# A nanobody against a bacteriophage protein from Burkholderiaceae

The target is a bacteriophage protein from Burkholderiaceae, or possibly one domain of it: MIRTLPQPFVDALAVLDASIDSRNESLLDVLASIVHPDMICSLFDVCALEAEAKRVALRCIDYALTSGLDAEQSAALFAVIEPKIAGRF

The starting binder is a nanobody (VHH) of 122 residues: QVQLQESGGGLVQAGGSLRLSCAVSGSTSFINAYGWYRQAPGKQREFVASILSDDLTLYRDSVKGRFTISRDNAKNTVYLQMNSLKPEDTAVYYCNALTIEWEGEITRDNYWGQGTQVTVSS

Folding the sequences together gives this model.
């Protein structure tokens, strides 16, 4: 059965899948900081995002702070982003 | 299954315009984003533009202000309007569709057209 992610996170994953420059790394850090308690994100890196990617990042943060993600949503998102984080090292 | 067919490429002089079309067929209700990529001879395929859910658009910096991505959902067609073309825009342009589904795990699949040649002469 298909489950539903909140739209900001669908958009964020689509932005990350666009194979362009290092700006995707900052969006990855935003998502990681939302879904994993030990992950952090610098606001300076968020400020450096391209305008539309920054808008998506802000929508993800707003959703996380106002509605919150449940454990299943967080785990599913982390499974997608963890290999991308690991690949940077 | 999603199928993509590009059209509208051709030869144009620098400063000219072209409009690319991408006809989309198949299981289109699951598509989360459409995009245009391009590949010049001897180079890797590179991102050009994307249109996401709710018509959010992204552009490669070098095409911002010159190219416009749009879609017509009634016709299942995606467009790339290319203005102020430069010789460095010469490439094969590919239409792309991205699906993002959550069933067990989140899966992301990309679908590609066969490409259309754009040649910009100086």
């Amino acid at each position: 059965m298909i489950r539903t992610l909140p739209q900001p996170f669908v958009d964020a994953l689509a932005v990350l899948d666009a194979s362009i420059d290092s700006r995707n790394e900052s969006l990855l850090d935003v998502l990681a900081s939302i879904v994993h308690p030990d992950m952090i994100c610098s606001l300076f890196d968020v400020c450096a995002l391209e305008a539309e990617a920054k808008r998506v990042a802000l929508r993800c943060i707003d959703y996380a702070l106002t509605s919150g993600l449940d454990a299943e949503q967080s785990a599913a998102l982390f499974a997608v982003i963890e290999p991308k984080i690991a690949g940077r090292f | 299954q999603v199928q993509l067919q590009e059209s509208g490429g051709g030869l144009v002089q620098a400063g000219g315009s072209l409009r690319l079309s991408c006809a989309v067929s198949g299981s289109t209700s699951f598509i989360n984003a459409y995009g245009w990529y391009r590949q010049a001879p001897g180079k890797q395929r590179e991102f050009v533009a994307s249109i996401l859910s709710d018509d959010l658009t992204l552009y490669r910096d070098s095409v911002k202000g010159r190219f416009t991505i749009s879609r017509d959902n009634a016709k299942n067609t995606v467009y790339l309007q290319m203005n102020s073309l430069k010789p460095e825009d010469t490439a094969v342009y590919y239409c792309n569709a991205l699906t993002i589904e959550w069933e067990g795990e989140i899966t992301r699949d990309n679908y590609w057209g066969q490409g259309t040649q754009v040649t910009v002469s100086s």

The site is largely helical, taking in target residues from Val10 to Arg23, Glu52 to Arg59 and Glu72 to Val80, along with nearby loops and the N-terminal tail. Numbering runs sequentially along each chain, with no antibody scheme.

In the starting complex, the binder's CDR3 lays Leu98, Ile100, Trp102, Ile106 and Arg108 against the tail, the first helix and the helix bearing target Val80. CDR2 reaches from target Gln7 to Glu52. From the framework, Phe47 rests on target Ala18 and Ile20, while Asp61 and Lys64 pair with target Arg23 and Glu50.

All structures here are computed models, and every binding outcome is a prediction drawn from them. Each candidate is built on, and compared with, the best design so far, which I call the template.

## E101L, E103G and I106D

These three CDR3 edits are predicted to be severely damaging, and the candidate has no reliable binding pose. In the template, Glu101 makes no lasting contact and Glu103 only grazes target Met1 and Ile2. Ile106, however, sits among target Leu5, Leu13, Ala76, Leu77 and Val80. Burying a carboxylate in that hydrophobic pocket is the likeliest trouble, although glycine could also loosen the loop. The template stays as it is.

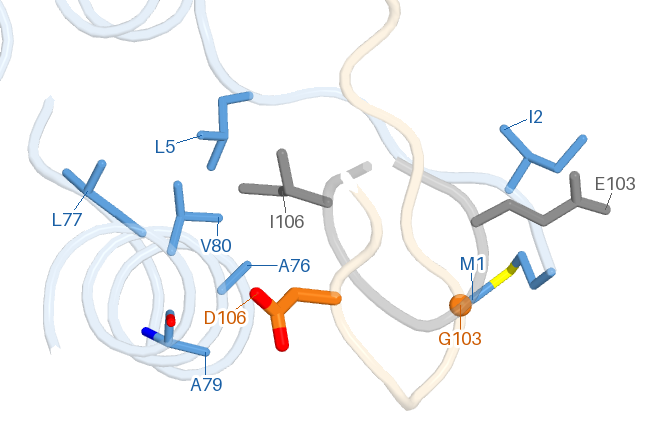
I106D and E103G with target Met1, Ile2, Leu5, Leu77 and Val80, showing old side chains in gray, new ones in orange and target residues in blue. These views use one predicted model apiece and draw its polar contacts as dashes; the text goes by what most predictions agree on, which may be fewer bonds.

## D54R and L98I

The candidate with D54R in CDR2 and L98I in CDR3 comes out behind in the prediction. Neither aspartate nor arginine at 54 holds a contact with the target. Leu98 packs against target Ala14 and Asp17, whereas isoleucine only brushes Asp17. Moving the branch closer to the backbone seems to cost useful reach, though the charge reversal at 54 may contribute. Neither edit is kept.

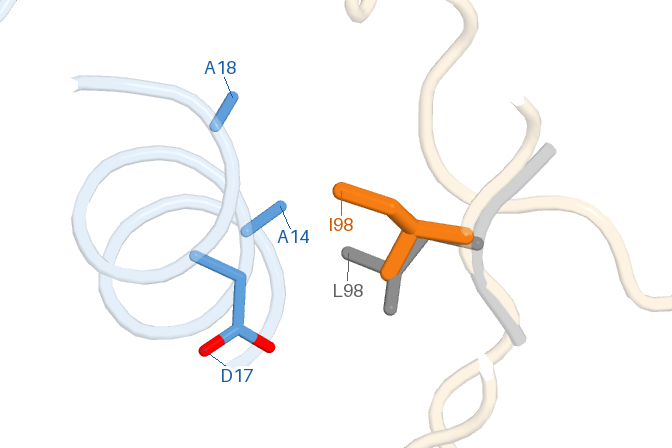
L98I beside target Ala14, Asp17 and Ala18.

## L56Y and I100F

Putting in L56Y and I100F together is predicted to be very harmful, leaving no dependable model of the complex. In the template, Leu56 of CDR2 leans on target Glu52, and Ile100 of CDR3 lies against target Val10, Leu13 and Ala14. A ring at 100 may be too bulky for that close fit on the first helix, but this candidate cannot tell us which aromatic is responsible. Both are dropped.

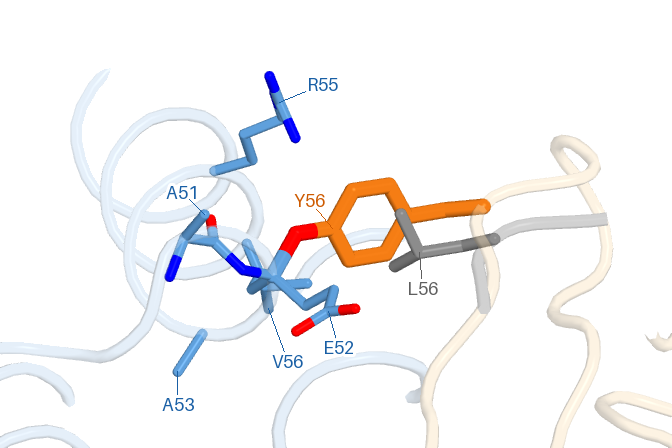
L56Y with target Glu52, Arg55 and Val56.

## F30G, W102Y and I106L

The combination of F30G, W102Y and I106L is predicted to be damaging. Position 30 in CDR1 has no stable contact before or after, and leucine at 106 meets the same five target residues as isoleucine. Tyr102 keeps the tryptophan's main-chain hydrogen bond with target Arg3. It gives up packing on target Thr4 and Glu72 and instead hydrogen bonds to the Glu72 backbone.

Elsewhere, binder Leu98 slips off target Asp17 and binder Arg108 off target Val80. I would infer that the smaller ring and the reshaped side chain at 106 seat CDR3 less well, though the glycine could matter too. The template is unchanged.

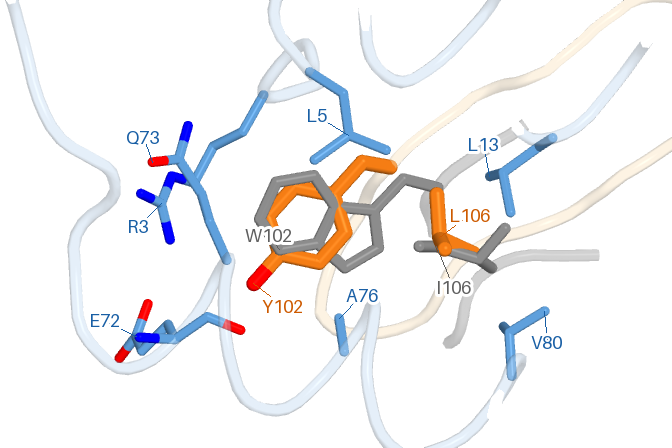
W102Y and I106L among target Arg3, Leu5, Leu13, Glu72, Ala76 and Val80.

## E103F

On its own, E103F is predicted to be tolerated, with essentially no change. The binder's glutamate hardly reaches target Met1 and Ile2, and phenylalanine packs on both. A ring suits these nonpolar side chains, but they lie at the very end of the chain, where mobility may make extra contact worth little. The template keeps Glu103.

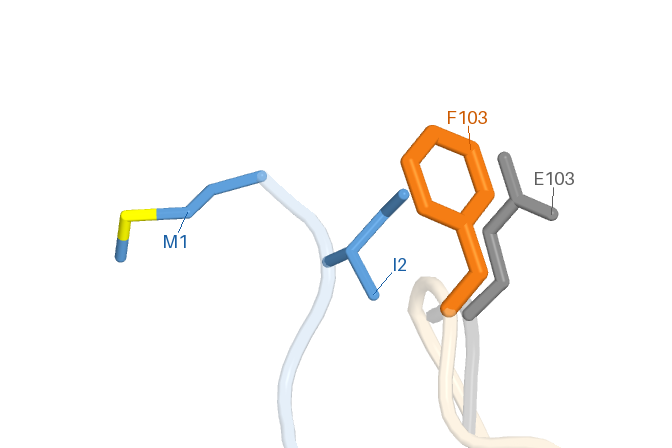
E103F next to target Met1 and Ile2.

## A33L and I106T

With A33L and I106T, the candidate falls far behind in the prediction and finds no convincing pose. Ala33 in CDR1 sits just within reach of target Ala14, so leucine might crowd the helix. Threonine retains the branching of Ile106, but it is shorter and brings a hydroxyl into the nonpolar pocket around target Leu5, Leu13 and Leu77. Either could explain the loss, and both are discarded.

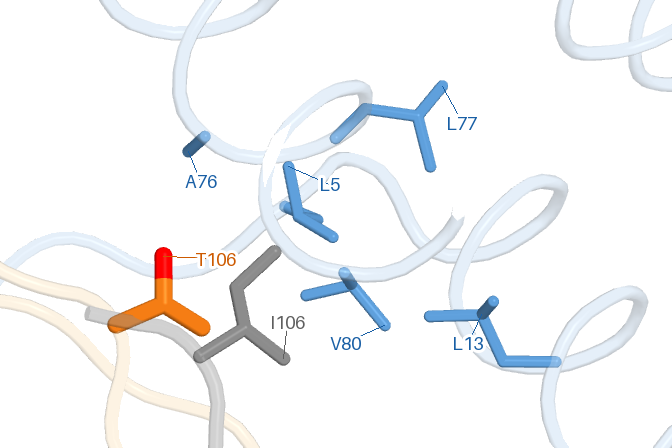
I106T facing target Leu5, Leu13, Ala76, Leu77 and Val80.

## L56F and T57Q

The CDR2 pair L56F and T57Q is predicted to be harmless, leaving the candidate about level with the template. Leu56 packs only on target Glu52, while phenylalanine also covers Asp11, Val15 and Val56. Residue 57 skims target Glu52 in either form, and binder Lys64 is no longer near the like charge of target Arg23.

The contacts do not explain why the broader packing brings no gain. They do show room for a ring at 56, which shifts suspicion in the earlier aromatic pair toward I100F without clearing tyrosine's hydroxyl. These edits are not carried forward.

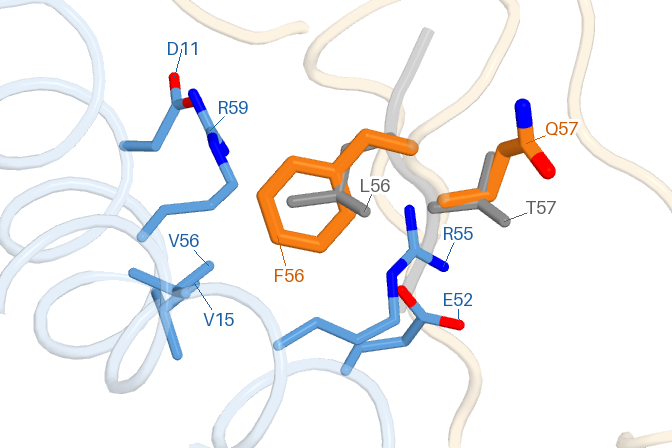
L56F and T57Q with target Asp11, Val15, Glu52 and Val56.

## S53R, T57N and R108H

Taken together, S53R, T57N and R108H are predicted to be tolerated, with no net movement. Binder position 53 exchanges a hydrogen bond to target Gln7 for a salt bridge with Asp11, but also approaches the positive charge of target Arg59. Asn57, like threonine, stays at the fringe of target Glu52.

In CDR3, Arg108 packs on target Asp17 and Val80 and forms a salt bridge with Asp17, at the price of lying near target Lys84. Histidine avoids that repulsion, hydrogen bonds to Asp17 and packs on target Leu13. Gains and losses plausibly cancel, and the template stands.

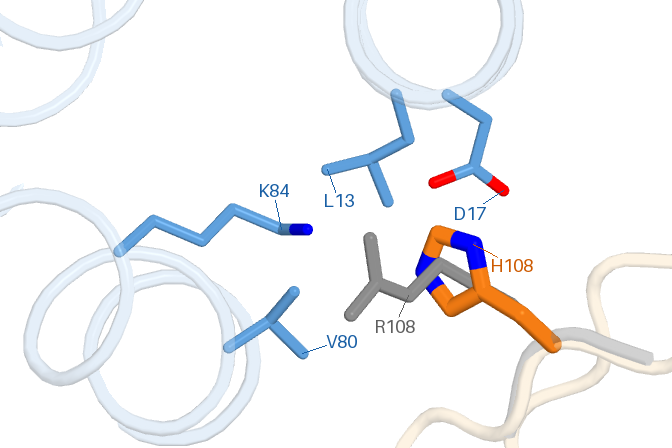
R108H with target Leu13, Asp17, Val80 and Lys84.

## I106R

The single edit I106R is predicted to be severely damaging, and no credible pose remains. With nothing else changed, the loss belongs to position 106. The pocket formed by target Leu5, Leu13, Ala76, Leu77 and Val80 presumably cannot accommodate a long, charged side chain. That agrees with the candidates carrying aspartate and threonine here, and Ile106 stays.

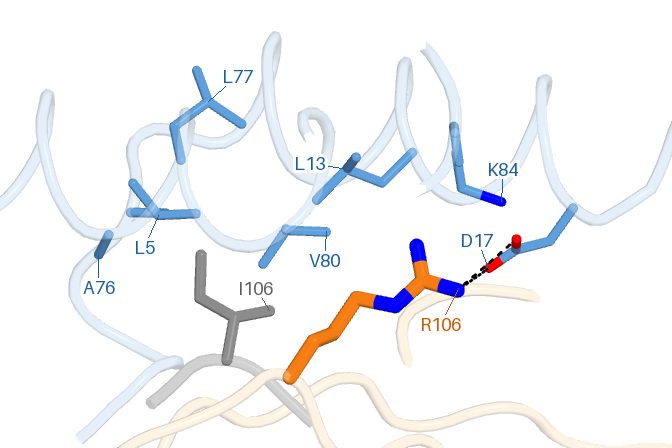
I106R with target Leu5, Leu13, Asp17, Leu77, Val80 and Lys84.

## A33Y and S53D

A33Y with S53D comes out far behind in the prediction. Tyr33 packs on target Ala14 and Ala18, where alanine scarcely made contact. Asp53 loses the serine's hydrogen bond to target Gln7, and binder Arg108 comes away from target Val80.

The lost hydrogen bond is probably not the whole story, since the candidate with Arg53 did without it. Aspartate may be repelled by nearby target Asp11, or tyrosine may wedge the partners apart, as leucine at 33 might have done. Neither edit is retained.

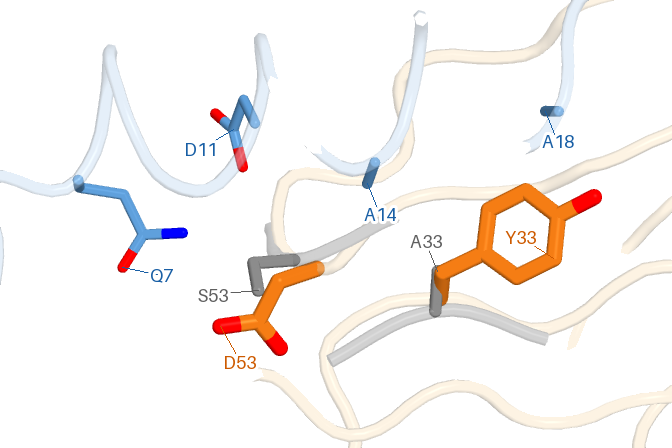
A33Y and S53D near target Gln7, Asp11, Ala14 and Ala18.

## E103N

E103N is predicted to be harmless, with no real benefit. Asparagine just brushes target Met1, where the binder's glutamate brushed both Met1 and Ile2. Acidic, aromatic and neutral polar side chains now give much the same result at 103, which suggests that the position contributes little. Glutamate remains in the template.

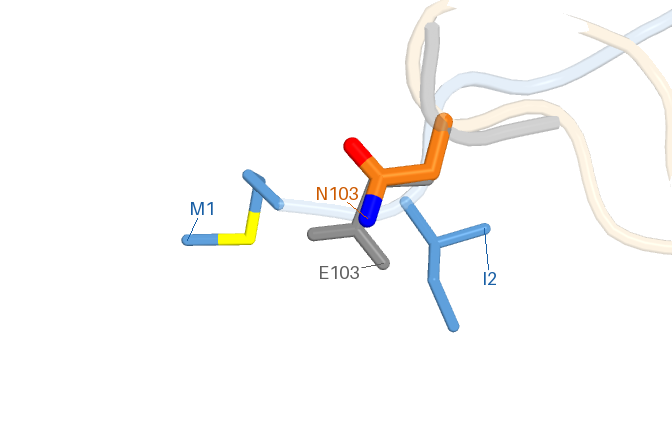
E103N beside target Met1 and Ile2.

## S50R

S50R in CDR2 is predicted to be advantageous. Serine has no persistent contact with the target, but arginine reaches the first helix, forming a salt bridge with target Asp17 and a hydrogen bond to the backbone of Ala14. Binder Arg108, meanwhile, stops packing on Asp17.

The gain belongs to this one edit, probably because arginine has both the length to span the gap and a head group able to serve two acceptors. This candidate becomes the template.

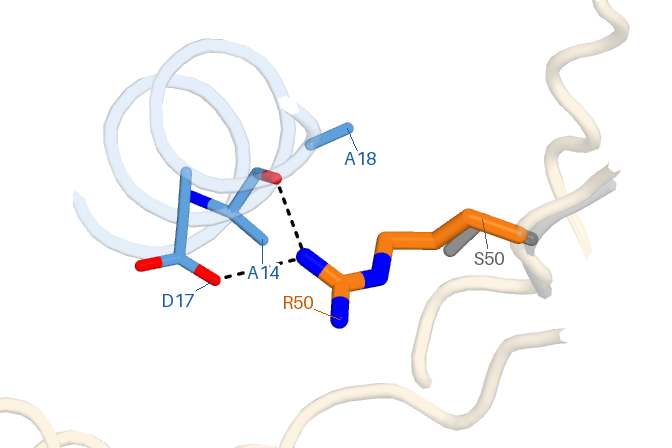
S50R with target Ala14, Asp17 and Ala18.

## R108T and N110H

The CDR3 edits R108T and N110H are predicted to be helpful. With Arg50 engaging target Asp17, the only notable interaction left to binder Arg108 is an unfavorable approach to target Lys84. Threonine removes it and lightly touches Asp17. His110 preserves the hydrogen bond that Asn110 makes to Asp17.

Relief of charge repulsion is the simplest reading, although histidine may have a share in the gain. Both edits enter the template.

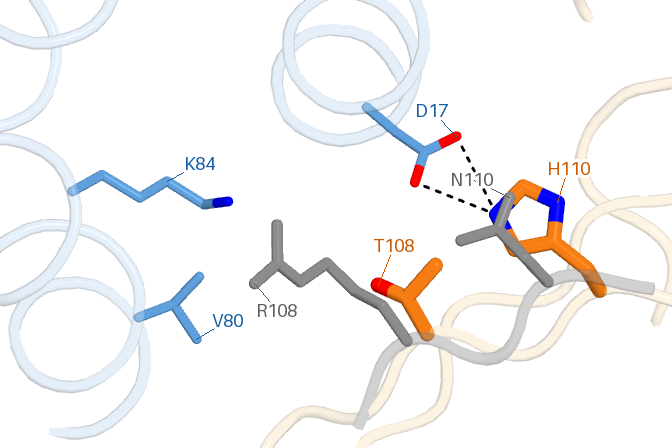
R108T and N110H with target Asp17, Val80 and Lys84.

## N32A, L52I and T108F

The candidate carrying N32A, L52I and T108F comes out ahead in the prediction. In CDR1, Asn32 packs on target Val10, while alanine only grazes Val10 and Ala14. In CDR2, Leu52 by now packs on target Asp11 alone, and isoleucine adds Ala14 and Val15. Phe108 covers target Leu13 and Val80, nonpolar surface that threonine leaves unused.

The neighbors adjust too. Binder Phe30 gains packing on target Ile2, binder Leu56 reaches target Asp11, and binder Asp55 makes a backbone hydrogen bond to target Arg55. Binder Ser53 loses its bond to target Gln7, and binder Ile100 leaves target Val10. Better hydrophobic coverage is a reasonable explanation, but the credit cannot be divided. All three edits go into the template.

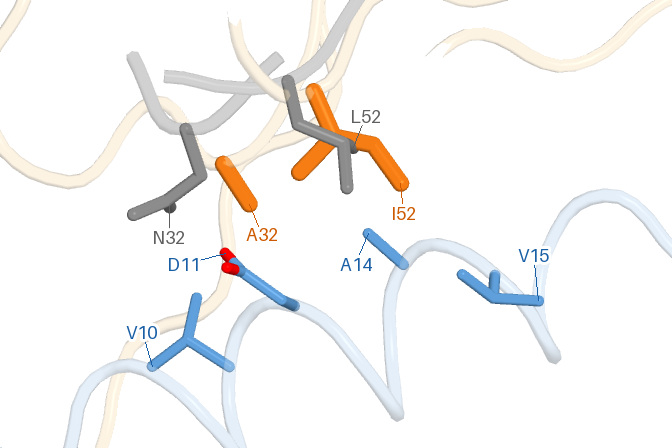
L52I and N32A along target Val10, Asp11, Ala14 and Val15.

## L58Q and I106V

L58Q and I106V together are predicted to be harmful. Glutamine at binder position 58 still packs on target Val15, though it is a more polar partner than leucine. Valine at 106 keeps target Leu5, Ala76 and Val80 but no longer reaches Leu77. An underfilled pocket, a poorer match to Val15, or both could account for the decline. The template keeps Leu58 and Ile106.

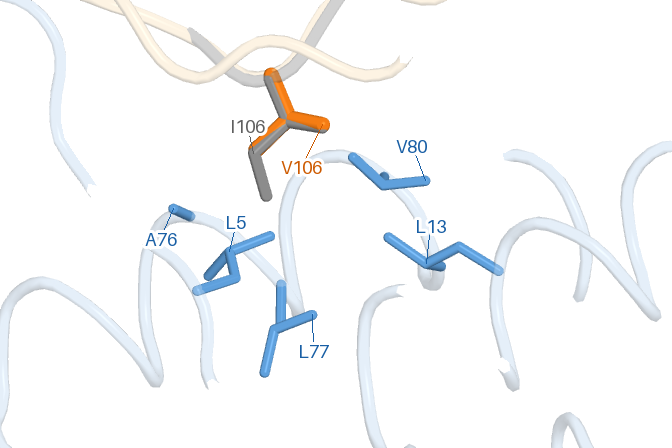
I106V with target Leu5, Leu13, Ala76, Leu77 and Val80.

## I52F, T57R and L58Y

The three CDR2 edits I52F, T57R and L58Y are predicted to be strongly damaging. Phe52 meets the same target residues as isoleucine, namely Asp11, Ala14 and Val15, and Arg57 stays marginal to target Glu52. Tyr58 abandons target Val15 to pack on Glu50 and Glu52 and hydrogen bond to Asn24.

Around them, binder Asp55 loses its backbone bond to target Arg55, and binder Leu56 loses target Asp11 and Val56. Binder Asp54 gains a salt bridge with target Arg59 but nears the like charge of Asp11, while binder Ile106 regains target Leu13. The two rings seem to push CDR2 out of its seat, and the new contacts apparently do not compensate. None of these edits is kept.

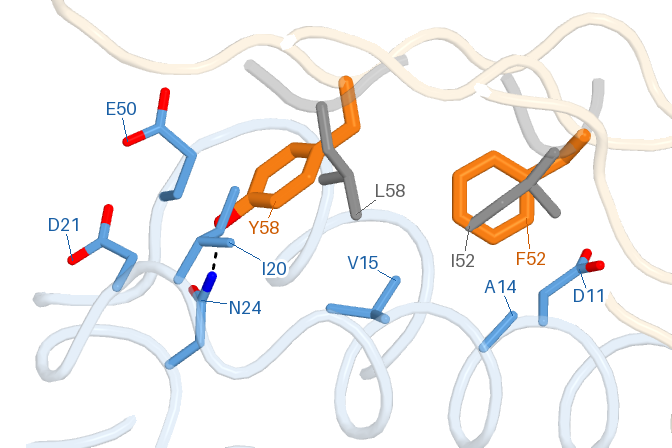
L58Y and I52F with target Asp11, Ala14, Val15, Asn24 and Glu50.

## The best design

The best design overall is the template carrying N32A, S50R, L52I, R108F and N110H. It comes out far ahead of the starting nanobody in the prediction, and its interface is modeled with confidence.

Its sequence is: QVQLQESGGGLVQAGGSLRLSCAVSGSTSFIAAYGWYRQAPGKQREFVARIISDDLTLYRDSVKGRFTISRDNAKNTVYLQMNSLKPEDTAVYYCNALTIEWEGEITFDHYWGQGTQVTVSS

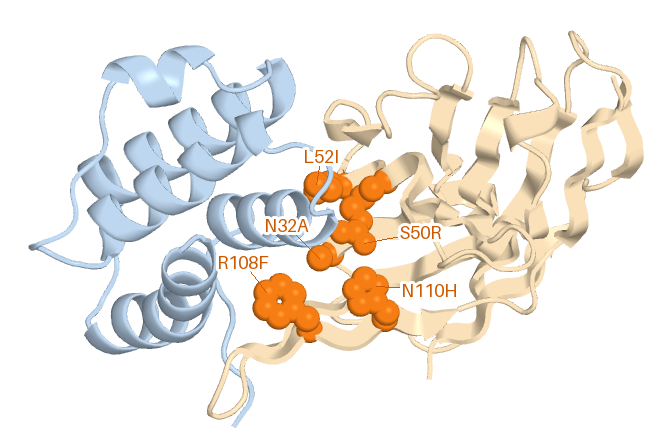
The whole final complex, with the target in pale blue, the binder in pale orange and the side chains that differ from the start as orange spheres.

## What this target wants from a binder

The predictions favor a hydrophobic CDR3 with isoleucine at 106, packed against target Leu5, Ala76, Leu77 and Val80. Arginine there is damaging by itself, and every other replacement, even leucine or valine, appears only in candidates that fall behind. Around it, the favored design has Trp102 against the target's tail and Glu72, Gln73 and Ala76, Leu98 and Ile100 on the first helix, and Phe108 over target Leu13 and Val80.

The clearest polar preference is for Arg50, which engages target Asp17 and the Ala14 backbone, with His110 also bonding to Asp17. In CDR2, the models favor aliphatic side chains at 52 and 58 against target Val15, while 56 accepts leucine or phenylalanine. Framework Phe47, Asp61 and Lys64 keep their target contacts but are untested. Position 103 is permissive, and 57 appears to be.

The main things to avoid are charge or polarity at 106 and, once Arg50 is present, a positive charge at 108 beside target Lys84. The predictions also argue against bulk at 33, an acid at 53, a ring at 100 and paired rings at 52 and 58, though each of these is seen only in combination with other edits.